Q: The site on ThiS, a sulfur carrier protein from Alteromonadaceae, mixes greasy side chains with polar groups along its strands and loops. How can a helical binder cover the former without leaving the latter short of hydrogen bonds? Here are the target and an 85-residue minibinder.

Target: MLKQYRGNTMNILCNGDKLTLPEGSLLADAISDYLQQTPSVAVAVNQTIIPASQWQHYKLQPDDAVELFTLVAGG

Starting binder: SMEEKKEIKKYAKLINAFIAKFFGDMHLEEIERMIDNKNFSREELRELLKLLKLLLRQIRRGEISPKDAKEIFETFYNFVKAYPQ

A: We can compare variants, each against the template, meaning the best design so far. All structures and binding effects here are computed, not measured. At the start, binder helices 3 and 4 lie across the target's Val41, Ile49, Pro51, Phe69 and Leu71.

Q: The first trial changes the binder's Leu54 to Trp in helix 3 and Asp68 to Phe in helix 4. What happens?

A: The pair is predicted to be severely damaging. In the template, Leu54 rests against the target's Gln47, Ile49 and Phe69, while Asp68 touches target Pro51 and hydrogen-bonds to target Gln54. The variant cannot be placed reliably, so crowding by the two rings is only an inference.

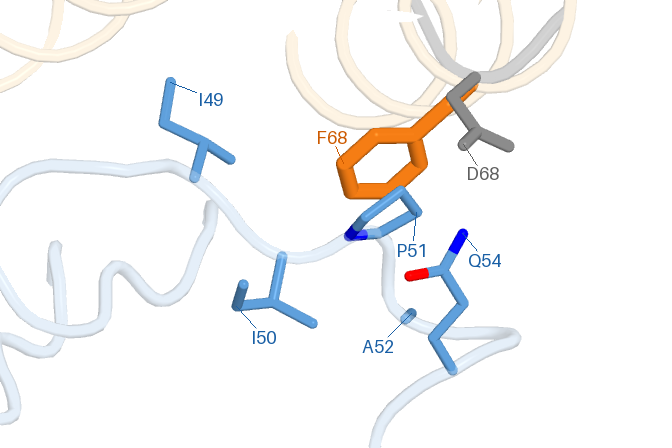
Asp68 to Phe, overlaid on the earlier pose, with the old side chain gray, the new one orange, and target residues including Pro51 and Gln54 blue. The close-ups each come from a single predicted structure, whose polar contacts are dashed; a bond that most other predictions lack is treated as absent in the text.

Q: What about Glu44 to Gln in helix 3, with Phe79 to Tyr in helix 4?

A: This scores above the start and becomes the template. Gln44 settles against target Ala73, which the glutamate only grazes. Tyr79 keeps the ring's contacts with target Val41 and Leu71, and its hydroxyl adds a hydrogen bond to the Leu71 backbone. Either substitution could supply the gain.

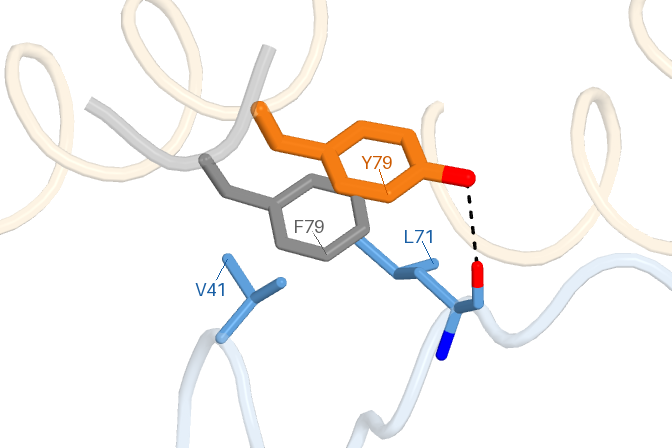
Phe79 to Tyr beside target Val41 and Leu71.

Q: And Leu55 to Met in helix 3, with Tyr79 to Phe?

A: That is a poorer predicted binder. Met55 makes fuller contact with target Ile49 than leucine does, but Phe79 cannot bond to the backbone of target Leu71. This suggests the hydroxyl is useful here, although methionine may carry its own cost.

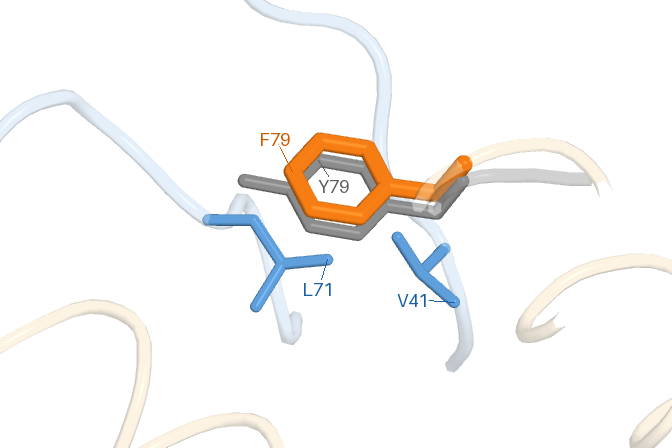
Tyr79 to Phe with target Val41 and Leu71.

Q: How does Arg57 to Ser in helix 3 fare alongside Tyr83 to Ile in the binder's tail?

A: It scores below the template. Arg57 reaches the backbone of target Gln47, and the short serine loses that hydrogen bond. Neither residue at 83 holds a lasting target contact. A new bond from binder Glu47 to the backbone of target Thr70 apparently does not compensate.

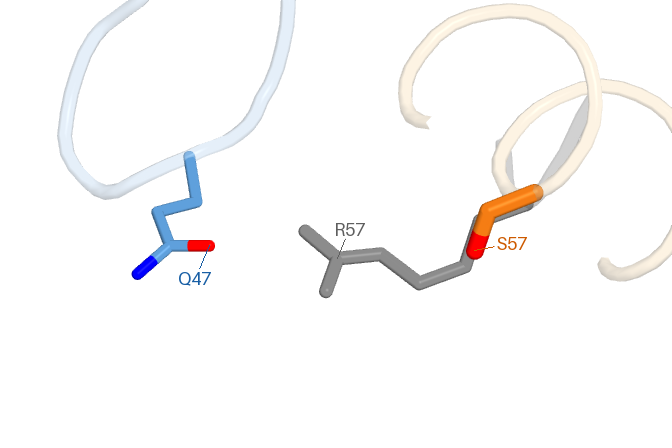
Arg57 to Ser near target Gln47.

Q: What of Glu47 to Phe in helix 3 and Thr75 to Asp in helix 4?

A: Together they are predicted to be highly damaging. Phe47, like the glutamate, only skims target Phe69 and Thr70, while Asp75 gives up threonine's contact with target Val41. A carboxylate is costly to strip of water and plausibly suits this greasy patch badly.

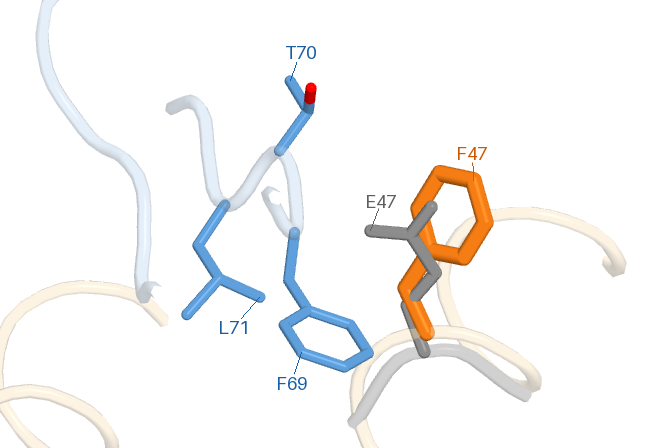
Glu47 to Phe near target Phe69, Thr70 and Leu71.

Q: Suppose helix 3 takes Glu47 to Met and Gln58 to Thr?

A: The combination is predicted to be advantageous and is carried forward. Flexible, nonpolar Met47 lies against target Phe69 and Leu71, which glutamate hardly reaches. Thr58 keeps glutamine's hydrogen bond to the backbone of target Ile49 with a shorter side chain. Binder Leu51 also trades target Ile49 for Leu71, and binder Glu63 gains a bond to target Thr48, so the credit cannot be divided.

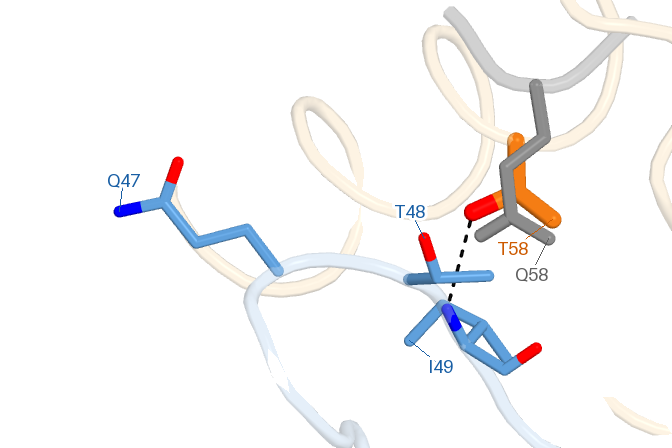
Gln58 to Thr beside target Gln47, Thr48 and Ile49.

Q: What follows from Leu54 to Arg with Asp68 to Thr?

A: The variant scores far below the template. Arg54 forms a salt bridge with target Glu67 and still touches Phe69, but leaves Gln47 and Ile49. Thr68 meets those two target residues instead of aspartate's partners, Pro51 and Ser53. The binder shifts and its Lys50 loses its own bridge to Glu67, so one ion pair merely replaces another.

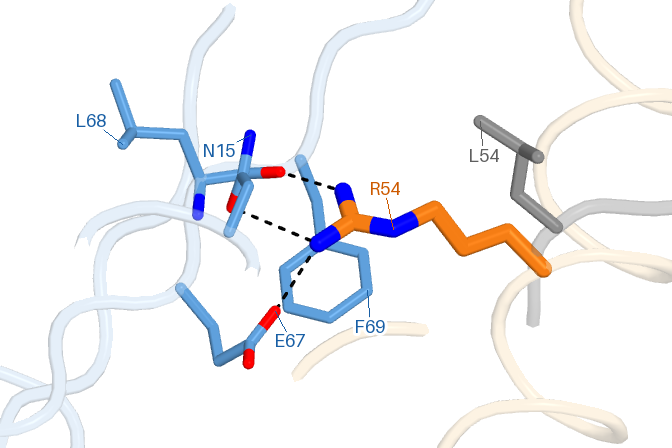
Leu54 to Arg near target Glu67 and Phe69, with the old binder overlaid on the new pose.

Q: And Leu54 to Phe, with Ile64 to His in the loop after helix 3?

A: This is a much poorer predicted binder. Phe54 keeps leucine's partners and adds target Ala44. His64 stays on target Pro51 and bonds to the Ile49 backbone, while binder Thr58 loses its hold on that residue. The new contacts may come at the expense of better ones.

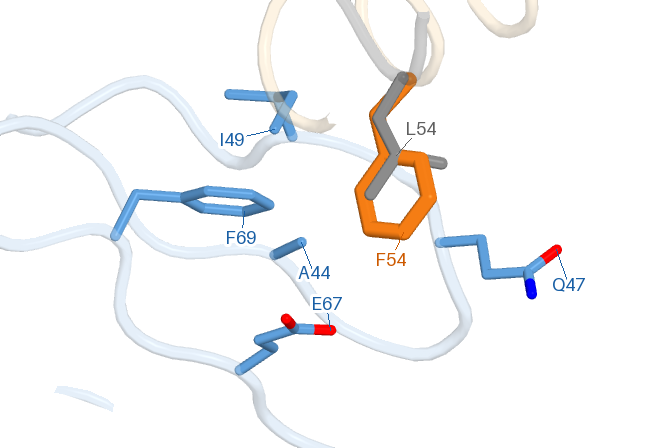
Leu54 to Phe among target Ala44, Gln47, Ile49 and Phe69.

Q: How about Leu54 to Lys, with Pro84 to His in the tail?

A: The pair is predicted to be strongly damaging. Lys54 retains leucine's contacts, adding target Ala44 and a salt bridge to Glu67. Position 84 still just brushes target Gly74, and binder Ile64 leaves target Pro51. The cost may lie in burying a charge among nonpolar groups.

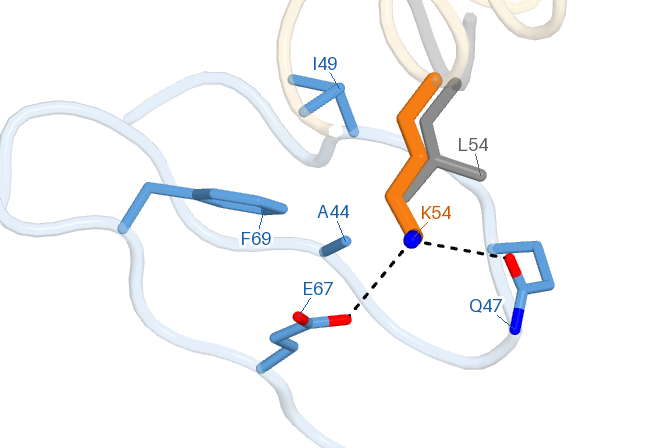
Leu54 to Lys with target Ile49, Glu67 and Phe69.

Q: What does Leu54 to Ile do together with Pro84 to Trp?

A: It scores far below the template. Ile54 keeps the same neighbors and adds target Thr48, while Trp84 loses proline's faint touch on target Gly74. Despite some gains elsewhere, binder Leu51, Asp68 and Ile72 lose contacts with target Leu71, Ser53 and Pro51, respectively. Leucine's exact shape may matter, though no trial changes it alone.

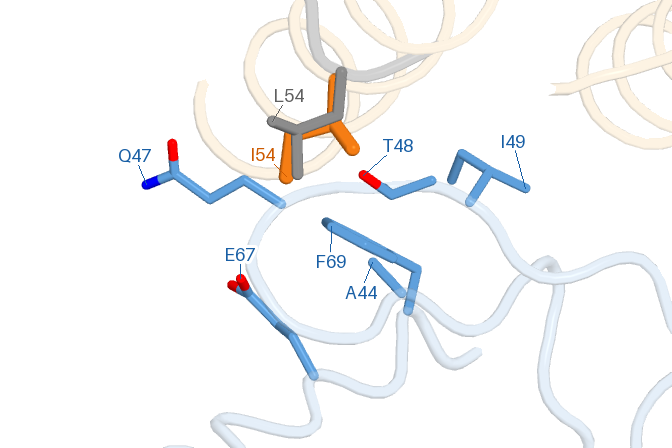
Leu54 to Ile among target Gln47, Thr48, Ile49 and Phe69.

Q: And Thr58 to Trp with Thr75 to Tyr?

A: These substitutions are predicted to be very damaging. In the template, Thr58 bonds to the backbone of target Ile49 and Thr75 touches target Leu71. No dependable arrangement emerges for the variant, perhaps because two large rings cannot fit where the threonines sit.

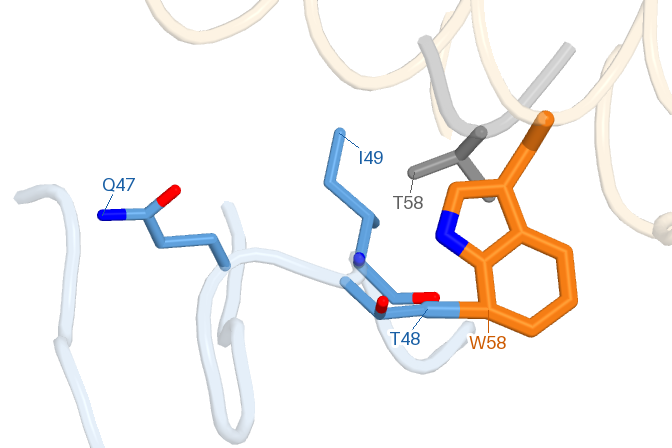
Thr58 to Trp with target Gln47, Thr48 and Ile49.

Q: What about Thr58 to Phe and Tyr79 to Ile?

A: That gives a poorer predicted binder. Phe58 leans on target Gln47 and Thr48, but has no hydroxyl for the Ile49 backbone. Tyr79 in this template lies along target Leu71, Val72 and Ala73, whereas Ile79 covers Ser40, Val41, Thr70 and Leu71. Lost hydrogen bonds, including binder Glu63's to target Thr48, may outweigh the new packing.

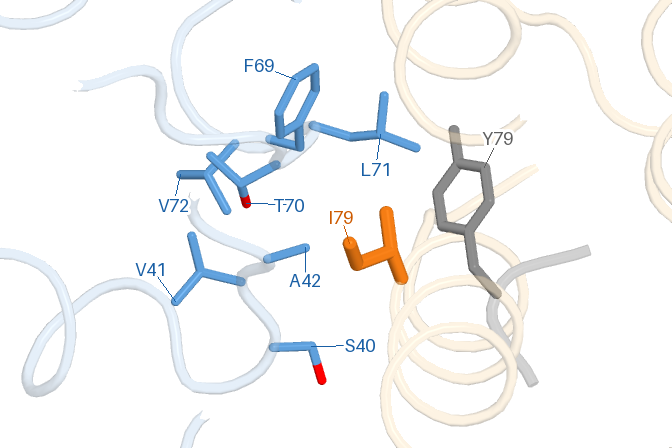
Tyr79 to Ile near target Ser40, Val41, Thr70 and Leu71.

Q: How do Ile35 to Leu in helix 2 and Leu52 to Ala in helix 3 turn out?

A: They score far below the template. Neither position steadily touches the target before or after, so direct contacts do not explain it. The binder shifts, and its Asp68 parts from target Pro51 and Ser53. Altered packing within the binder may be moving its helices.

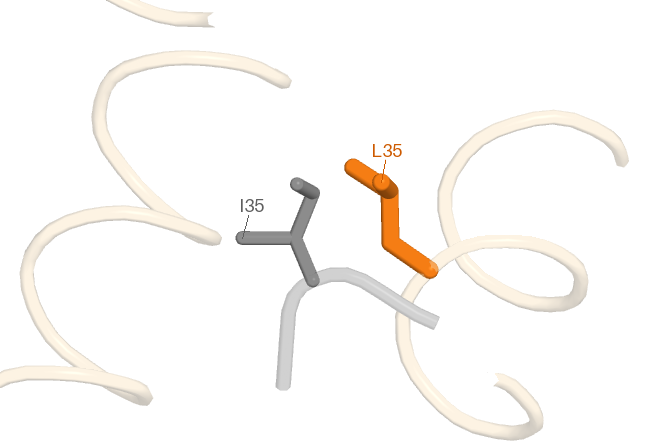
Ile35 to Leu, with no target residue near enough to draw.

Q: What comes of the binder's Met47 to Gln and Asp68 to Ala?

A: The result is a much poorer predicted binder. The polar glutamine only grazes target Phe69 and Leu71, where methionine sits firmly. Ala68 still touches target Pro51 but cannot hydrogen-bond to Ser53. Either loss could contribute.

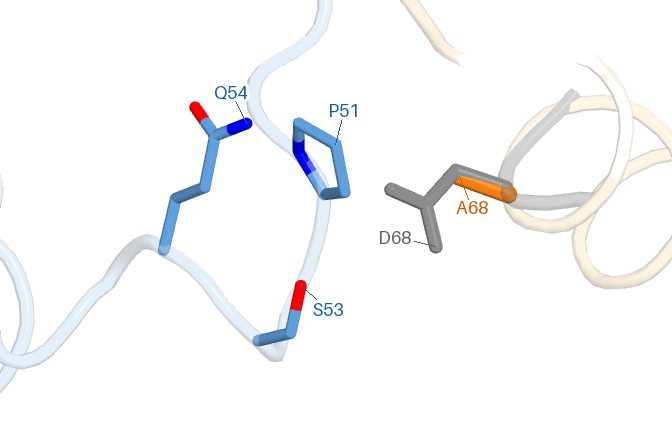
Asp68 to Ala beside target Pro51, Ser53 and Gln54.

Q: And Ile72 to Val with Thr75 to Leu, both in helix 4?

A: This scores above the template and replaces it. The smaller Val72 keeps target Ile49 and lets go of Pro51. Leu75 keeps threonine's contact with target Leu71 and also reaches Ala42. A longer, wholly nonpolar side chain plausibly fills that patch better, though its effect is not isolated.

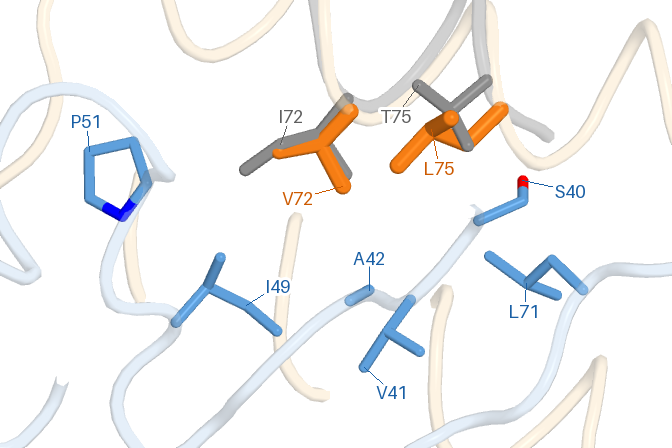
Thr75 to Leu and Ile72 to Val with target Ala42, Ile49, Pro51 and Leu71.

Q: What happens with Met47 to Tyr and Thr58 to Leu?

A: They are predicted to be severely damaging. The variant has no trustworthy placement, so its contacts are unknown. Leucine's side chain cannot reproduce threonine's bond to the backbone of target Ile49, and a rigid tyrosine may fit target Phe69 and Leu71 less readily than methionine.

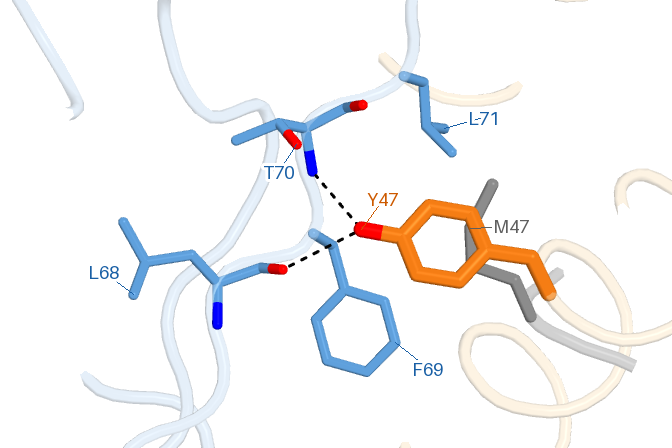
Met47 to Tyr with target Phe69, Thr70 and Leu71.

Q: How about Arg57 to Lys with Tyr79 to Glu?

A: The variant scores below the template. Both residues at 57 make only glancing contact with target Gln47. Glu79 hydrogen-bonds to target Ser40 and the Val72 backbone, but of tyrosine's packing retains only Leu71, which binder Leu51 and Leu75 both leave. The polar bonds seem not to repay the lost nonpolar cover.

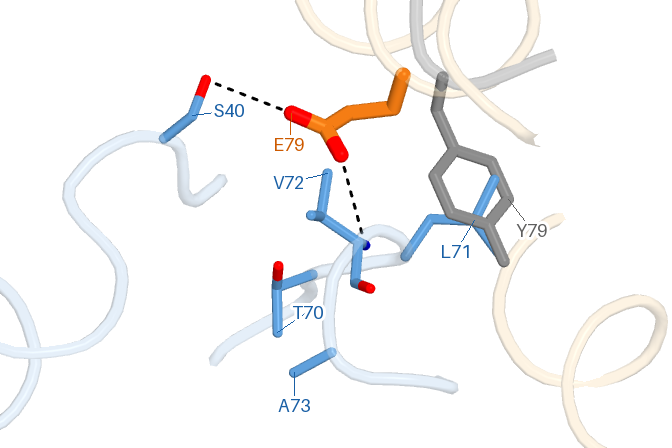
Tyr79 to Glu near target Ser40, Leu71, Val72 and Ala73.

Q: And Lys50 to Ile with Thr58 to Ile, in helix 3?

A: This is a poorer predicted binder. Ile50 keeps target Phe69 but forfeits the salt bridge to Glu67. Ile58 touches target Ile49 without bonding to its backbone. Each removes a matched polar interaction, which probably explains the decline.

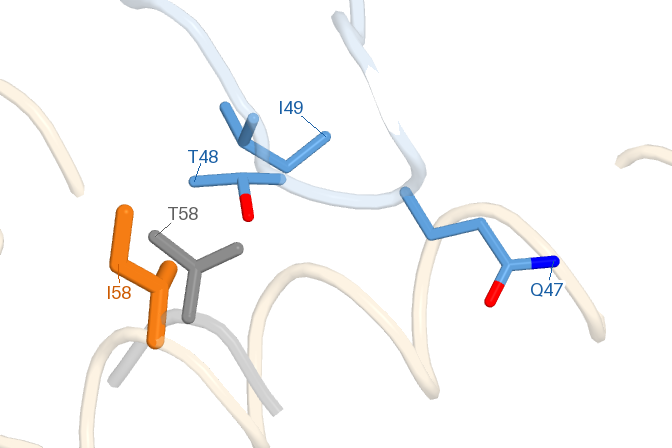
Thr58 to Ile beside target Gln47, Thr48 and Ile49.

Q: What of Arg61 to Phe in helix 3, with Tyr79 to Arg?

A: The pair is predicted to be damaging. Position 61 has no persistent target contact either way. Arg79 turns from the target's Leu71 loop toward Val41 and the Ser40 backbone, while binder Ile64 and Asp68 lose their links to target Pro51 and Ser53. A ring lying along that loop may be the better fit.

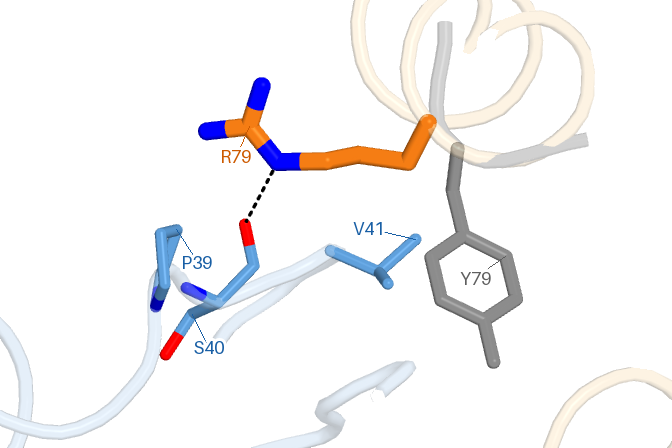
Tyr79 to Arg near target Pro39, Ser40 and Val41, with the old binder overlaid on the new pose.

Q: Which design comes out best overall?

A: The template carrying Gln44, Met47, Thr58, Val72, Leu75 and Tyr79. It is a far better predicted binder than the start, and its interface is modelled with confidence.

Its sequence: SMEEKKEIKKYAKLINAFIAKFFGDMHLEEIERMIDNKNFSREQLRMLLKLLKLLLRTIRRGEISPKDAKEVFELFYNYVKAYPQ

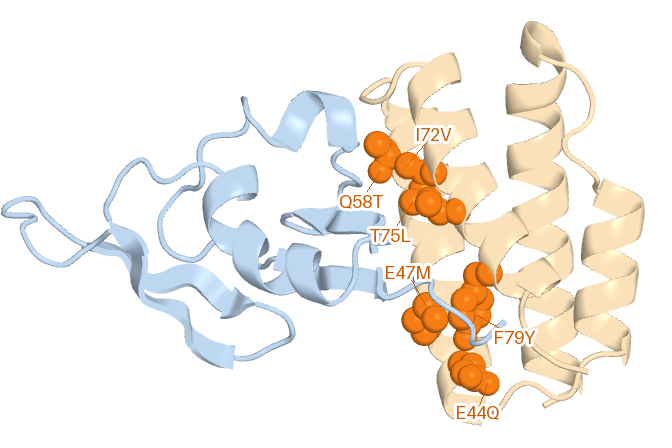
The whole complex, with the target pale blue, the binder pale orange and side chains that differ from the start as orange spheres.

Q: So what does this target want from a binder?

A: The predictions favor a nonpolar center built from medium-sized side chains. Binder Met47 and Leu51 cover target Phe69 and Leu71, Leu54 spans target Ile49 and Phe69, Val72 meets target Ile49, and Leu75 reaches target Ala42 and Leu71. Beside them, Tyr79 lays a ring along the target loop from Leu71 to Ala73.

Around that center, they favor polar groups with specific partners: binder Lys50 with target Glu67, a compact Thr58 with the backbone of target Ile49, Glu63 with target Thr48, and Asp68 with target Ser53. Binder Ile64 and Asp68 also cover target Pro51.

They disfavor rings, charges or altered branching at binder position 54, side chains that drop the backbone bond at 58, a charge or large ring at 75, and replacing Asp68 or Tyr79. Changes away from the interface, as at 35 and 52, can also be costly. Because the substitutions come in pairs, these preferences are inferences, firmest where several trials agree.